# A nanobody interface with the Pca regulon regulatory protein

The site on this actinomycete protein, the Pca regulon regulatory protein, posed a problem of mixed chemistry. Aliphatic side chains lay among charged groups and exposed backbone, and a binder had to compensate for any polar group that it shielded from water.

Target sequence: MHMADDKHDVGGAEGAPPSILAKAFVVIGAFNERDRVLTLTQISRKTGLPKSTVHRLLQRLGELDVIEEHGAGYRLGIRLLQLVSSMPVDGMREVALPHLAQLQAWSKESVHFGVLRGNEVVVLQALFAVDHERPIGEVGTRIPAHLSAMGRAMMAYLPENELTELLAGPLVGLTPRSVTDPVQIHEELKRVRVSGAAIQKDGVVLGLGNIAAPVLIKGRPMGAIAVQFDTSKQVSESMINAVKLTAHRISRDTAQMLSQGRADLFPFDD

Starting nanobody: QVQLVESGGGLVQPGRSLRLSCAASGYPIPDYPMAWYRQAPGKQRELVASILEEDRISYADSVKGRFTISRDNGKNTVYLQMNSLKPEDTAVYYCNVFGQRYWGQGTQVTVSS

A model of the two together, with the target as the first chain:
């Protein structure tokens, strides 16, 4: 996704306008859990695209069942469900969901499941607490791995060469409390390997923390789960243990599906 | 894939203001997490300000109250308004999209008498 080489513009050398394909995905991206139905005007405002452009895109996307009309507005169409269900990560989401639901119900906190992609954690499933007005970590959210509890939980179990590669690039921070020193990161990973859980506070958003544990298959981190908490609260031993137990149950169920020849449902390459 | 270009730097006297722009091309960036960083000669690159959603902004202590980060989705641009500039603000300023592993050219800000 990220390696920007900025030049194959046929019409001009600099600043070519986004392709129609890119614009279509921007329109699709205007929708989220808070904005499931949007009017033409709302989509134009959110995306910065002219109303006439958005209108043409909505017609074309509607012909493909990617967008559909709903009331006075639009919503994402059913074809996207088919596409998402064929993704290799879908099996891990399905295994994780009932365990996340139990953890959410017990903890009353927001809970997440994510995977490592390059140097980022990508959230694949989230269940939000009722009283979290604007939680971070909706499905599809990308978080720098070195700053996230889920990322650290997985990084602690990576082979040394993969960990070195992940940490080789610039280690950006997002708050004044972000830990960006590779020496400090390695020390935190050592603690994760001992305790089985990663705890981060304030490193992604001030006032928010996460307790995470890895989903391990034969020692390889295939994903992680987390509980998100307000940092005014104390982290309890019972919460840490619940997170670890939940990750273990997901690991067990994932391993069972792999032993039954269902590896095609998971992002495991070897 | 997002391509980012920083602009708006320059030479100014202490106490003056500058407005930096971070323009995205190739892919509009509505609601994408963005941050401004700076690197002074001989120092490590440091966070200046971040915007995750319009209501979740963080500032480095050294710039809080003087700098303001904002976003204009219609122009596909994130801004850094820098008021009451001081010599210690002298640096190359970079913007970055959340999680991107490489840096652009940046824009030089020099604050001196």
């Amino acid at each position: 996704m990220h390696m920007a080489d900025d030049k194959h513009d046929v019409g001009g050398a600099e600043g070519a306008p986004p392709s129609i394909l890119a614009k279509a995905f921007v329109v699709i991206g205007a929708f989220n859990e808070r904005d499931r139905v949007l009017t033409l005007t709302q989509i134009s405002r959110k995306t910065g695209l002219p109303k006439s452009t958005v209108h043409r895109l909505l017609q074309r996307l509607g012909e493909l069942d990617v967008i559909e009309e709903h009331g006075a507005g639009y919503r994402l169409g059913i074809r996207l469900l088919q596409l998402v269900s064929s993704m290799p990560v879908d099996g891990m989401r399905e295994v994780a969901l009932p365990h996340l639901a139990q953890l959410q119900a017990w903890s009353k906190e927001s809970v997440h499941f994510g995977v490592l992609r390059g140097n980022e954690v990508v959230v694949l499933q989230a269940l939000f607490a009722v009283d979290h007005e604007r939680p971070i970590g909706e499905v599809g959210t990308r978080i720098p791995a070195h700053l996230s509890a889920m990322g650290r939980a997985m990084m602690a179990y990576l082979p040394e060469n993969e960990l070195t590669e992940l940490l080789a690039g610039p280690l950006v921070g997002l708050t004044p409390r972000s830990v960006t020193d590779p020496v400090q990161i390695h020390e935190e990973l050592k603690r994760v390997r001992v305790s089985g859980a990663a705890i981060q506070k304030d490193g992604v958003v001030l006032g928010l923390g996460n307790i995470a544990a890895p989903v391990l298959i034969k020692g390889r981190p295939m994903g992680a789960i987390a509980v998100q908490f307000d940092t005014s609260k104390q982290v309890s031993e019972s919460m840490i243990n619940a997170v670890k137990l939940t990750a273990h149950r997901i690991s067990r169920d994932t391993a069972q599906m792999l032993s039954q020849g269902r590896a095609d449902l998971f992002p495991f390459d070897d | 894939q997002v391509q980012l270009v920083e602009s708006g730097g320059g030479l100014v006297q202490p106490g003056r203001s500058l407005r930096l722009s971070c323009a995205a091309s190739g892919y509009p960036i509505p609601d994408y997490p963005m941050a401004w960083y700076r690197q002074a000669p001989g120092k490590q690159r440091e966070l200046v300000a971040s915007i995750l959603e319009e209501d979740r902004i963080s500032y480095a202590d050294s710039v809080k109250g003087r700098f303001t980060i904002s976003r204009d989705n219609g122009k596909n641009t994130v801004y850094l308004q820098m008021n009451s500039l001081k010599p210690e603000d002298t640096a190359v300023y970079y913007c970055n999209v959340f999680g991107q592993r490489y840096w652009g050219q940046g824009t030089q800000v020099t604050v001196s008498s």

All structures, and all gains or losses in binding, were computed rather than measured. Each trial mutated the baseline, the best design so far, and mutations were carried forward only where stated. Numbering is sequential, not by antibody convention. Residues above 113 belong to the target, and lower numbers to the binder unless marked otherwise.

## The loops facing Pro144 and Leu174

Trial 1 combined Ser58Ile, at the edge of target residues 174–176, with Phe98Leu, whose original ring lay against Arg142, Ile143, Pro144 and Leu174. The prediction was reduced binding. No reliable pose emerged to explain it.

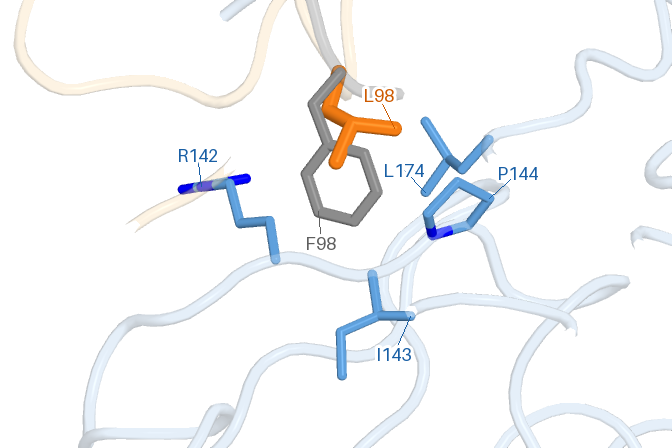
Phe98Leu is overlaid on the earlier pose, with the old side chain gray, the new orange, and target Arg142, Ile143, Pro144 and Leu174 blue. The close-ups each come from a single predicted structure, whose polar contacts are dashed; the text goes by what most predictions agree on, which may be fewer bonds.

Trial 2 paired Ser58Arg with Ser50Arg, replacing a hydrogen-bond partner of the Leu174 backbone. With both arginines, affinity was expected to fall. The pose was uncertain, but two long cations may have fitted poorly where serines had sat.

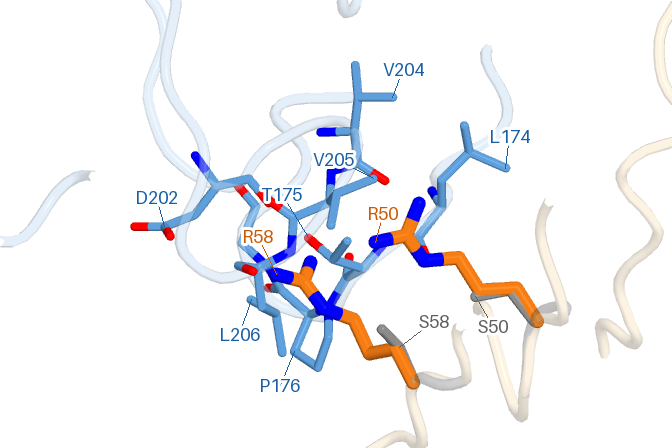
Ser50Arg and Ser58Arg are overlaid on the earlier pose near target Leu174, Pro176 and Arg177.

Trial 3 made Asp31Glu, at a position without a steady partner, and Gly99Asn, where glycine grazed Asn119 and Glu120. Recognition was predicted to continue essentially unaltered. In a shifted pose, Glu31 and Glu53 formed salt bridges with target Arg34 and Asn99 hydrogen-bonded to Asn119, gains perhaps offset by desolvation.

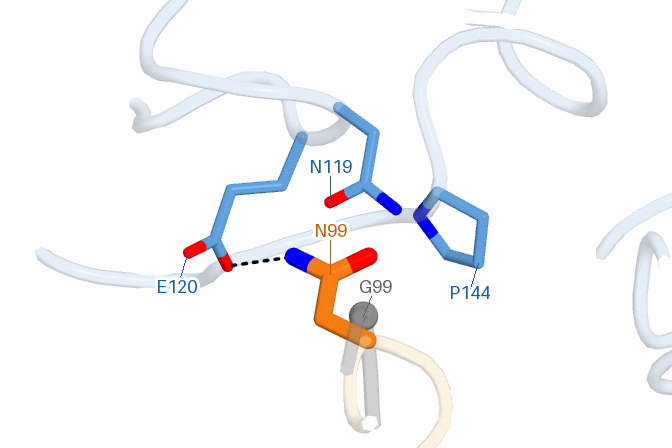
Gly99Asn is shown with target Asn119, Glu120 and Pro144.

Trial 4 replaced the ring on Pro144 through Phe98Pro and a glancing contact with Asn119 and Pro170 through Arg101Gly. The modelled hold on the target loosened. No dependable pose resulted, though proline may have distorted CDR3.

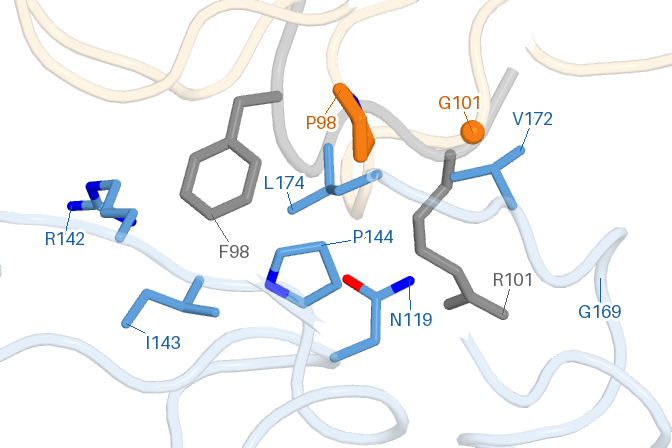
Phe98Pro and Arg101Gly appear with target Asn119, Pro144 and Val172.

Trial 5 introduced Tyr59Asn, where tyrosine brushed Pro176, and Tyr102Glu, where it had no lasting contact. Predicted affinity roughly equalled the baseline's. The pose moved, but both positions stayed peripheral, which probably explained the tolerance.

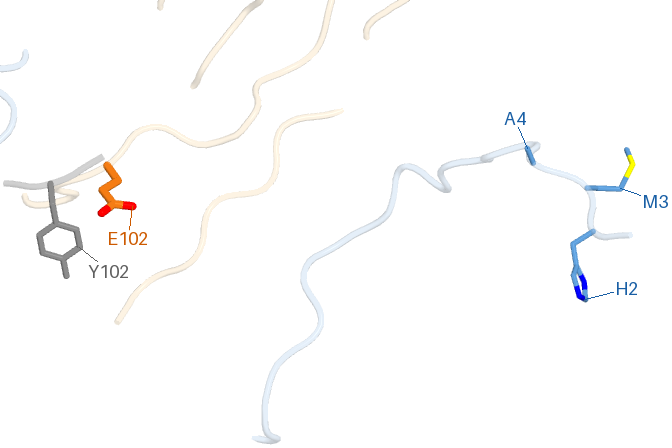
Tyr102Glu is drawn with target His2, Met3 and Ala4.

Trial 6 combined Pro30Tyr, Arg56Trp, Gly99Tyr and Gln100Tyr. Of the original residues only Arg56 was well engaged, contacting Arg134, Ile136 and Val205. The variant was predicted to engage less tightly than the baseline. Added bulk was a possible cause, although the binder could not be placed reliably.

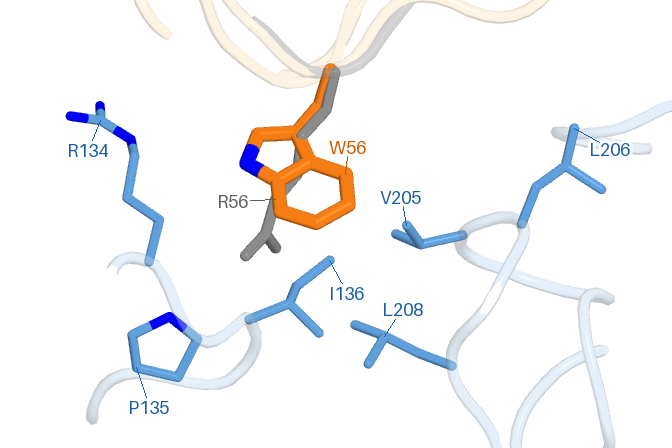
Arg56Trp is overlaid on the earlier pose beside target Arg134, Ile136 and Val205.

## The surface around Ile136 and Arg142

Trial 7 joined Asp31Asn, at the unpartnered CDR1 position, with Leu52Phe, where leucine scarcely reached Val204 and Val205. The prediction was enhanced binding, and both mutations were kept. As the pose shifted, Phe52 settled on Ile136 and Val205 while Asn31 approached Glu138. Better hydrophobic filling and removal of a charge near that glutamate could each have helped.

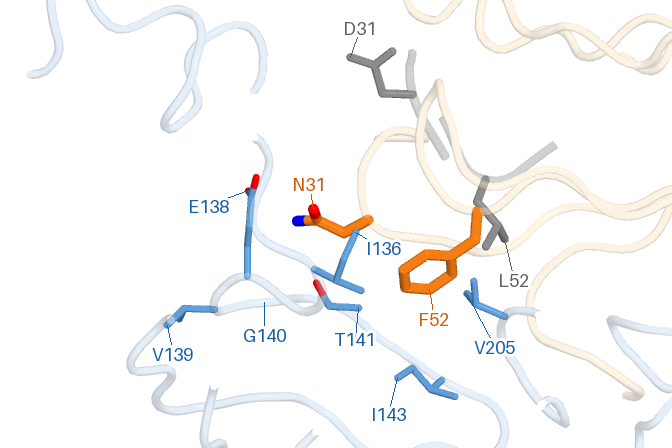
Leu52Phe and Asp31Asn appear with target Ile136, Glu138 and Val205.

Trial 8 made Tyr32Arg, replacing a hydrogen-bond partner of Arg142, and Arg101Gly, removing a faint contact with Asn119. With this pair, affinity was expected to rise, and both entered the baseline. Arg32 formed a salt bridge with Glu120, which plausibly outweighed repulsion from nearby Arg142. Gly101 made no steady contact.

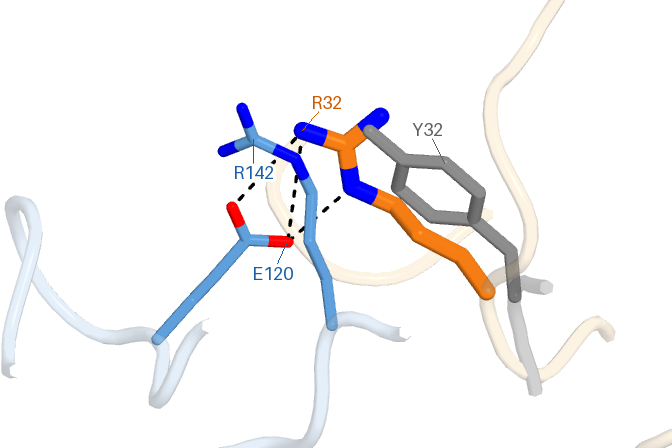
Tyr32Arg is shown with target Glu120 and Arg142.

Trial 9 tested Arg56Tyr and Gly99Ser. Arg56 had bonded to the Arg134 backbone and rested on Ile136, Val205 and Leu208, while Gly99 skirted Asn119 and Glu120. Recognition was predicted to deteriorate. In a shifted pose, Tyr56 kept the hydrogen bond but packed only against Val205, and Ser99 found no partner. Either mutation could have been responsible.

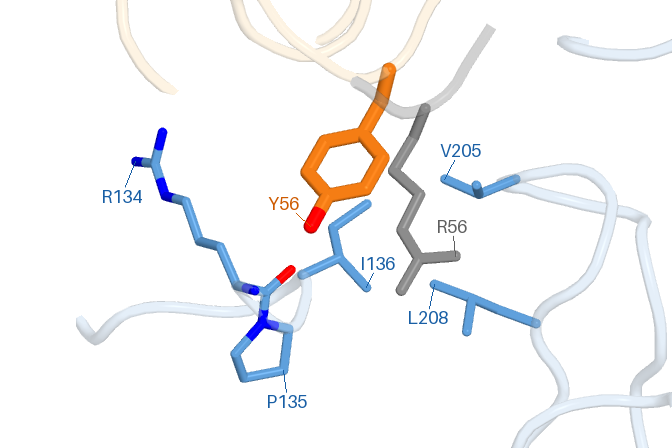
Arg56Tyr is drawn with target Arg134, Ile136, Val205 and Leu208.

Trial 10 combined Pro28Ser, Asn31Leu, Glu53Asn and Phe98Pro, at positions touching, respectively, target Val26, the Arg142 backbone, Ile136 and the surface around Pro144. The computed hold was looser. Leu31 preserved the backbone bond, but Ser28 lost its contact, Asn53 only grazed Ile136, and Pro98 lay on Val172 and Leu174. Lost packing or an altered loop may have contributed.

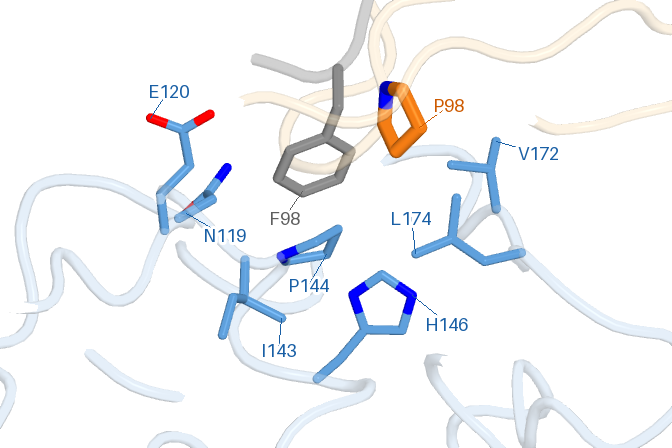
Phe98Pro appears with target Glu120, Pro144, Val172 and Leu174.

## CDR2 between Arg134 and Pro176

Trial 11 introduced Asp55Ala, Arg56Tyr, Ser58Tyr and Phe98Ser. Asp55 had formed a salt bridge with Arg134, Arg56 spanned Ile136, Val205 and Leu208, Ser58 touched Thr175, and Phe98 covered Glu120 and Pro144. Predicted affinity exceeded the baseline's, and all four were retained.

In the new pose, Tyr58 reached Pro176 and Leu206, Tyr56 lay on Ile136 and Val205, and Ala55 still touched Arg134. The small Ser98 may have made room for Tyr27, which gained a hydrogen bond to Glu120. No mutation was isolated, and Arg56Tyr had now accompanied both a loss and a gain.

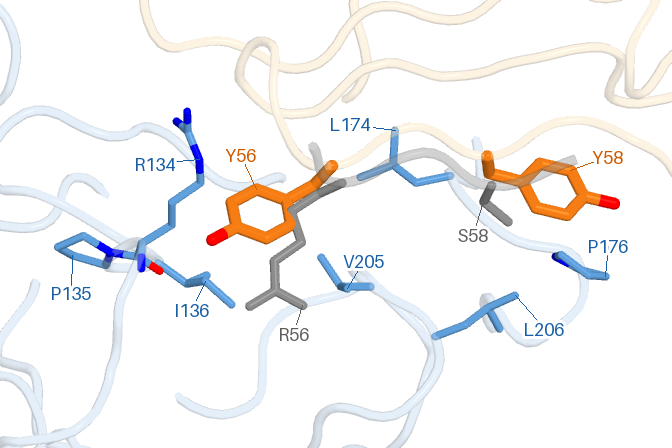
Arg56Tyr and Ser58Tyr are shown with target Ile136, Pro176, Val205 and Leu206.

Trial 12 altered those tyrosines, seated on Ile136 and Pro176, through Tyr56Val and Tyr58Phe. The variant was predicted to engage about as tightly as the baseline. Val56 lost steady contact and Phe58 retained only Pro176, so the contacts did not explain the tolerance.

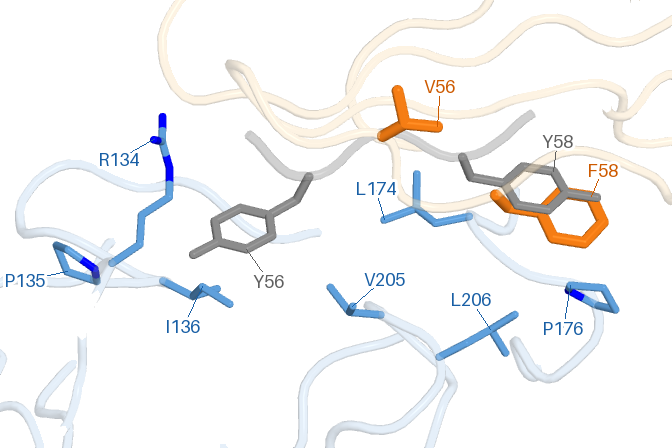
Tyr58Phe and Tyr56Val appear with target Ile136, Pro176 and Leu206.

Trial 13 made Arg32Ser, at the bridge to Glu120, and Tyr56Trp, at the bond to the Arg134 backbone. With these mutations, affinity was expected to fall sharply. Both polar interactions disappeared, a likely cause, although Trp56 still covered Ile136 and Val205.

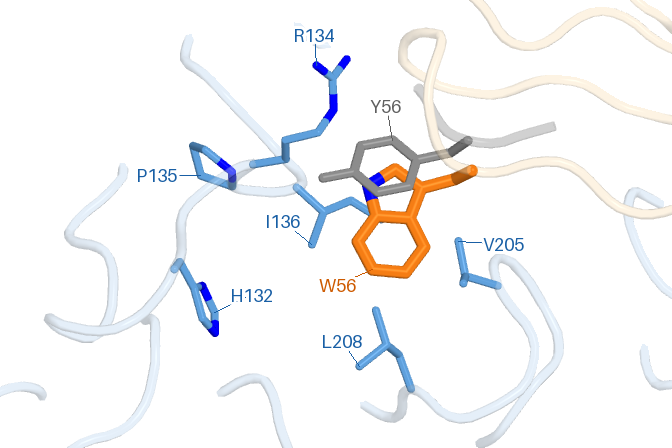
Tyr56Trp is drawn with target Arg134, Ile136 and Val205.

Trial 14 combined Glu53Asn, replacing a hydrogen-bond partner of Thr141, with the reversion Ala55Asp beside Arg134. Recognition was predicted to improve, and both were adopted. Asp55 gained a backbone hydrogen bond with Arg134, Phe52 added Val205, and Tyr56 added Leu208. Asn53 made only light contacts, but may have relieved repulsion from Glu138.

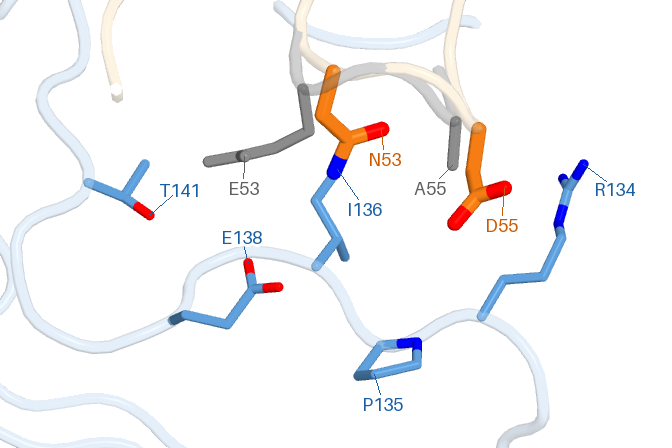
Glu53Asn and Ala55Asp are shown with target Arg134, Glu138 and Thr141.

## CDR1 and CDR3 beside Glu120

Trial 15 tested Arg32His, opposite Glu120, with Pro33Met, where proline rested on Pro144 and Leu174. The modelled hold became much looser. His32 offered a hydrogen bond in place of the salt bridge. Met33 reached Val204 and may have displaced Phe52, which lost Ile143, Val204 and Val205 as the pose shifted.

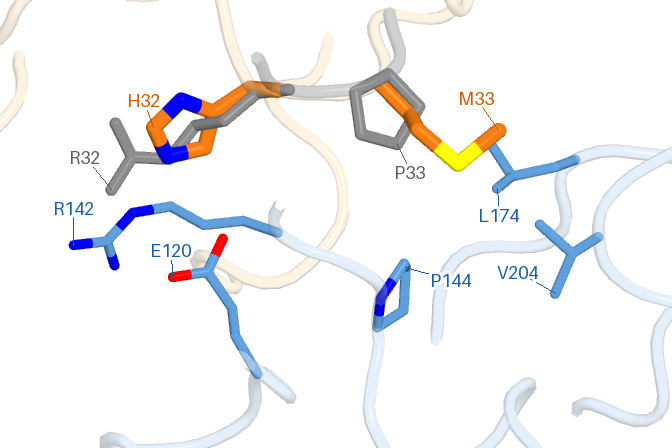
Pro33Met and Arg32His appear with target Glu120, Leu174 and Val204.

Trial 16 changed the same partners of Glu120 and Pro144 through Arg32Tyr and Pro33Phe. Predicted affinity trailed the baseline's by a wide margin. Glu120 lost both its salt bridge and its bond to Tyr27, while Phe33 spread onto Ile136, Val204 and Val205, apparently competing with Phe52.

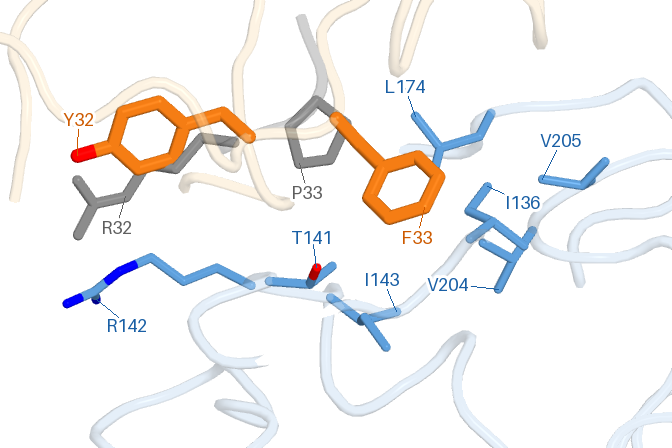
Pro33Phe and Arg32Tyr are drawn with target Ile136, Arg142 and Val204.

Trial 17 paired Arg32Tyr with Ser98Tyr, replacing a salt bridge and a hydrogen bond to Glu120. The variant was predicted to engage far less tightly. Tyr32 lay against Arg142 and Tyr98 against Pro144, and Tyr27 also released Glu120. With Pro33 intact, disruption of this polar network was the simplest explanation.

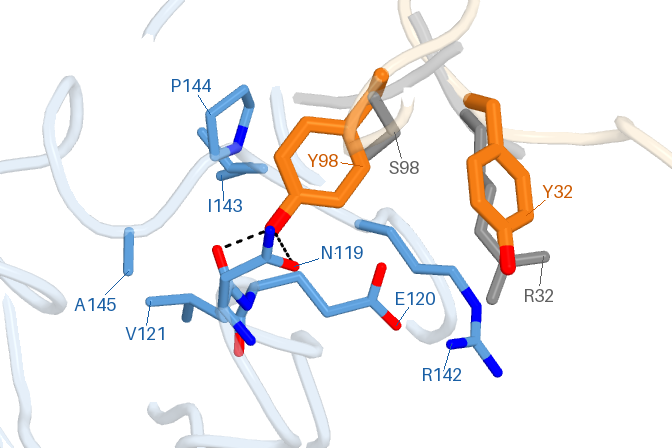
Ser98Tyr and Arg32Tyr are shown with target Glu120, Arg142 and Pro144.

## The assembled interface

The best design came from trial 14 and carried Asp31Asn, Tyr32Arg, Leu52Phe, Glu53Asn, Arg56Tyr, Ser58Tyr, Phe98Ser and Arg101Gly. Its interface was modelled with confidence, and its predicted binding far surpassed that of the starting nanobody.

Final sequence: QVQLVESGGGLVQPGRSLRLSCAASGYPIPNRPMAWYRQAPGKQRELVASIFNEDYIYYADSVKGRFTISRDNGKNTVYLQMNSLKPEDTAVYYCNVSGQGYWGQGTQVTVSS

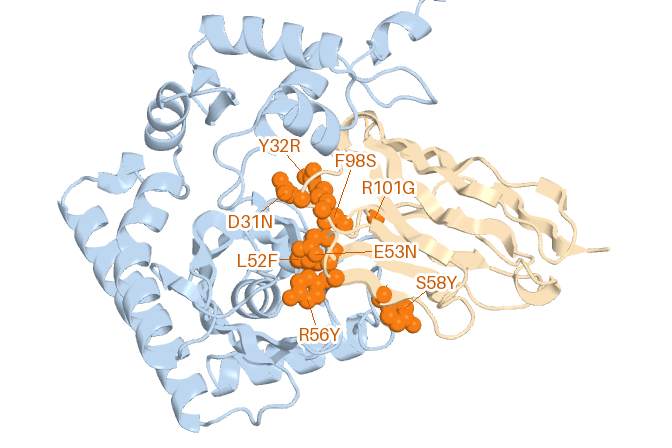
The final complex shows the target in pale blue and the binder in pale orange, with side chains that differ from the start as orange spheres.

The predictions favored a polar network around target Glu120, comprising binder Arg32 and hydrogen bonds from Tyr27 and a small Ser98. They also favored an aromatic Phe52 on the Ile136–Val205 patch, neutral amides at 31 and 53 near Glu138, and Asp55 beside Arg134. Tyrosines at 56 and 58 extended the packing, although valine and phenylalanine together served about as well. The unchanged Tyr37, Leu47, Ser50 and Trp103 held target residues 172–175.

The clearest change to avoid was replacing Arg32, which always accompanied a large predicted loss. Bulky residues at 33, arginines at 50 and 58, tryptophan at 56, and proline or tyrosine at 98 were also disfavored. All of these were tested alongside other mutations, so their individual costs remained inferences.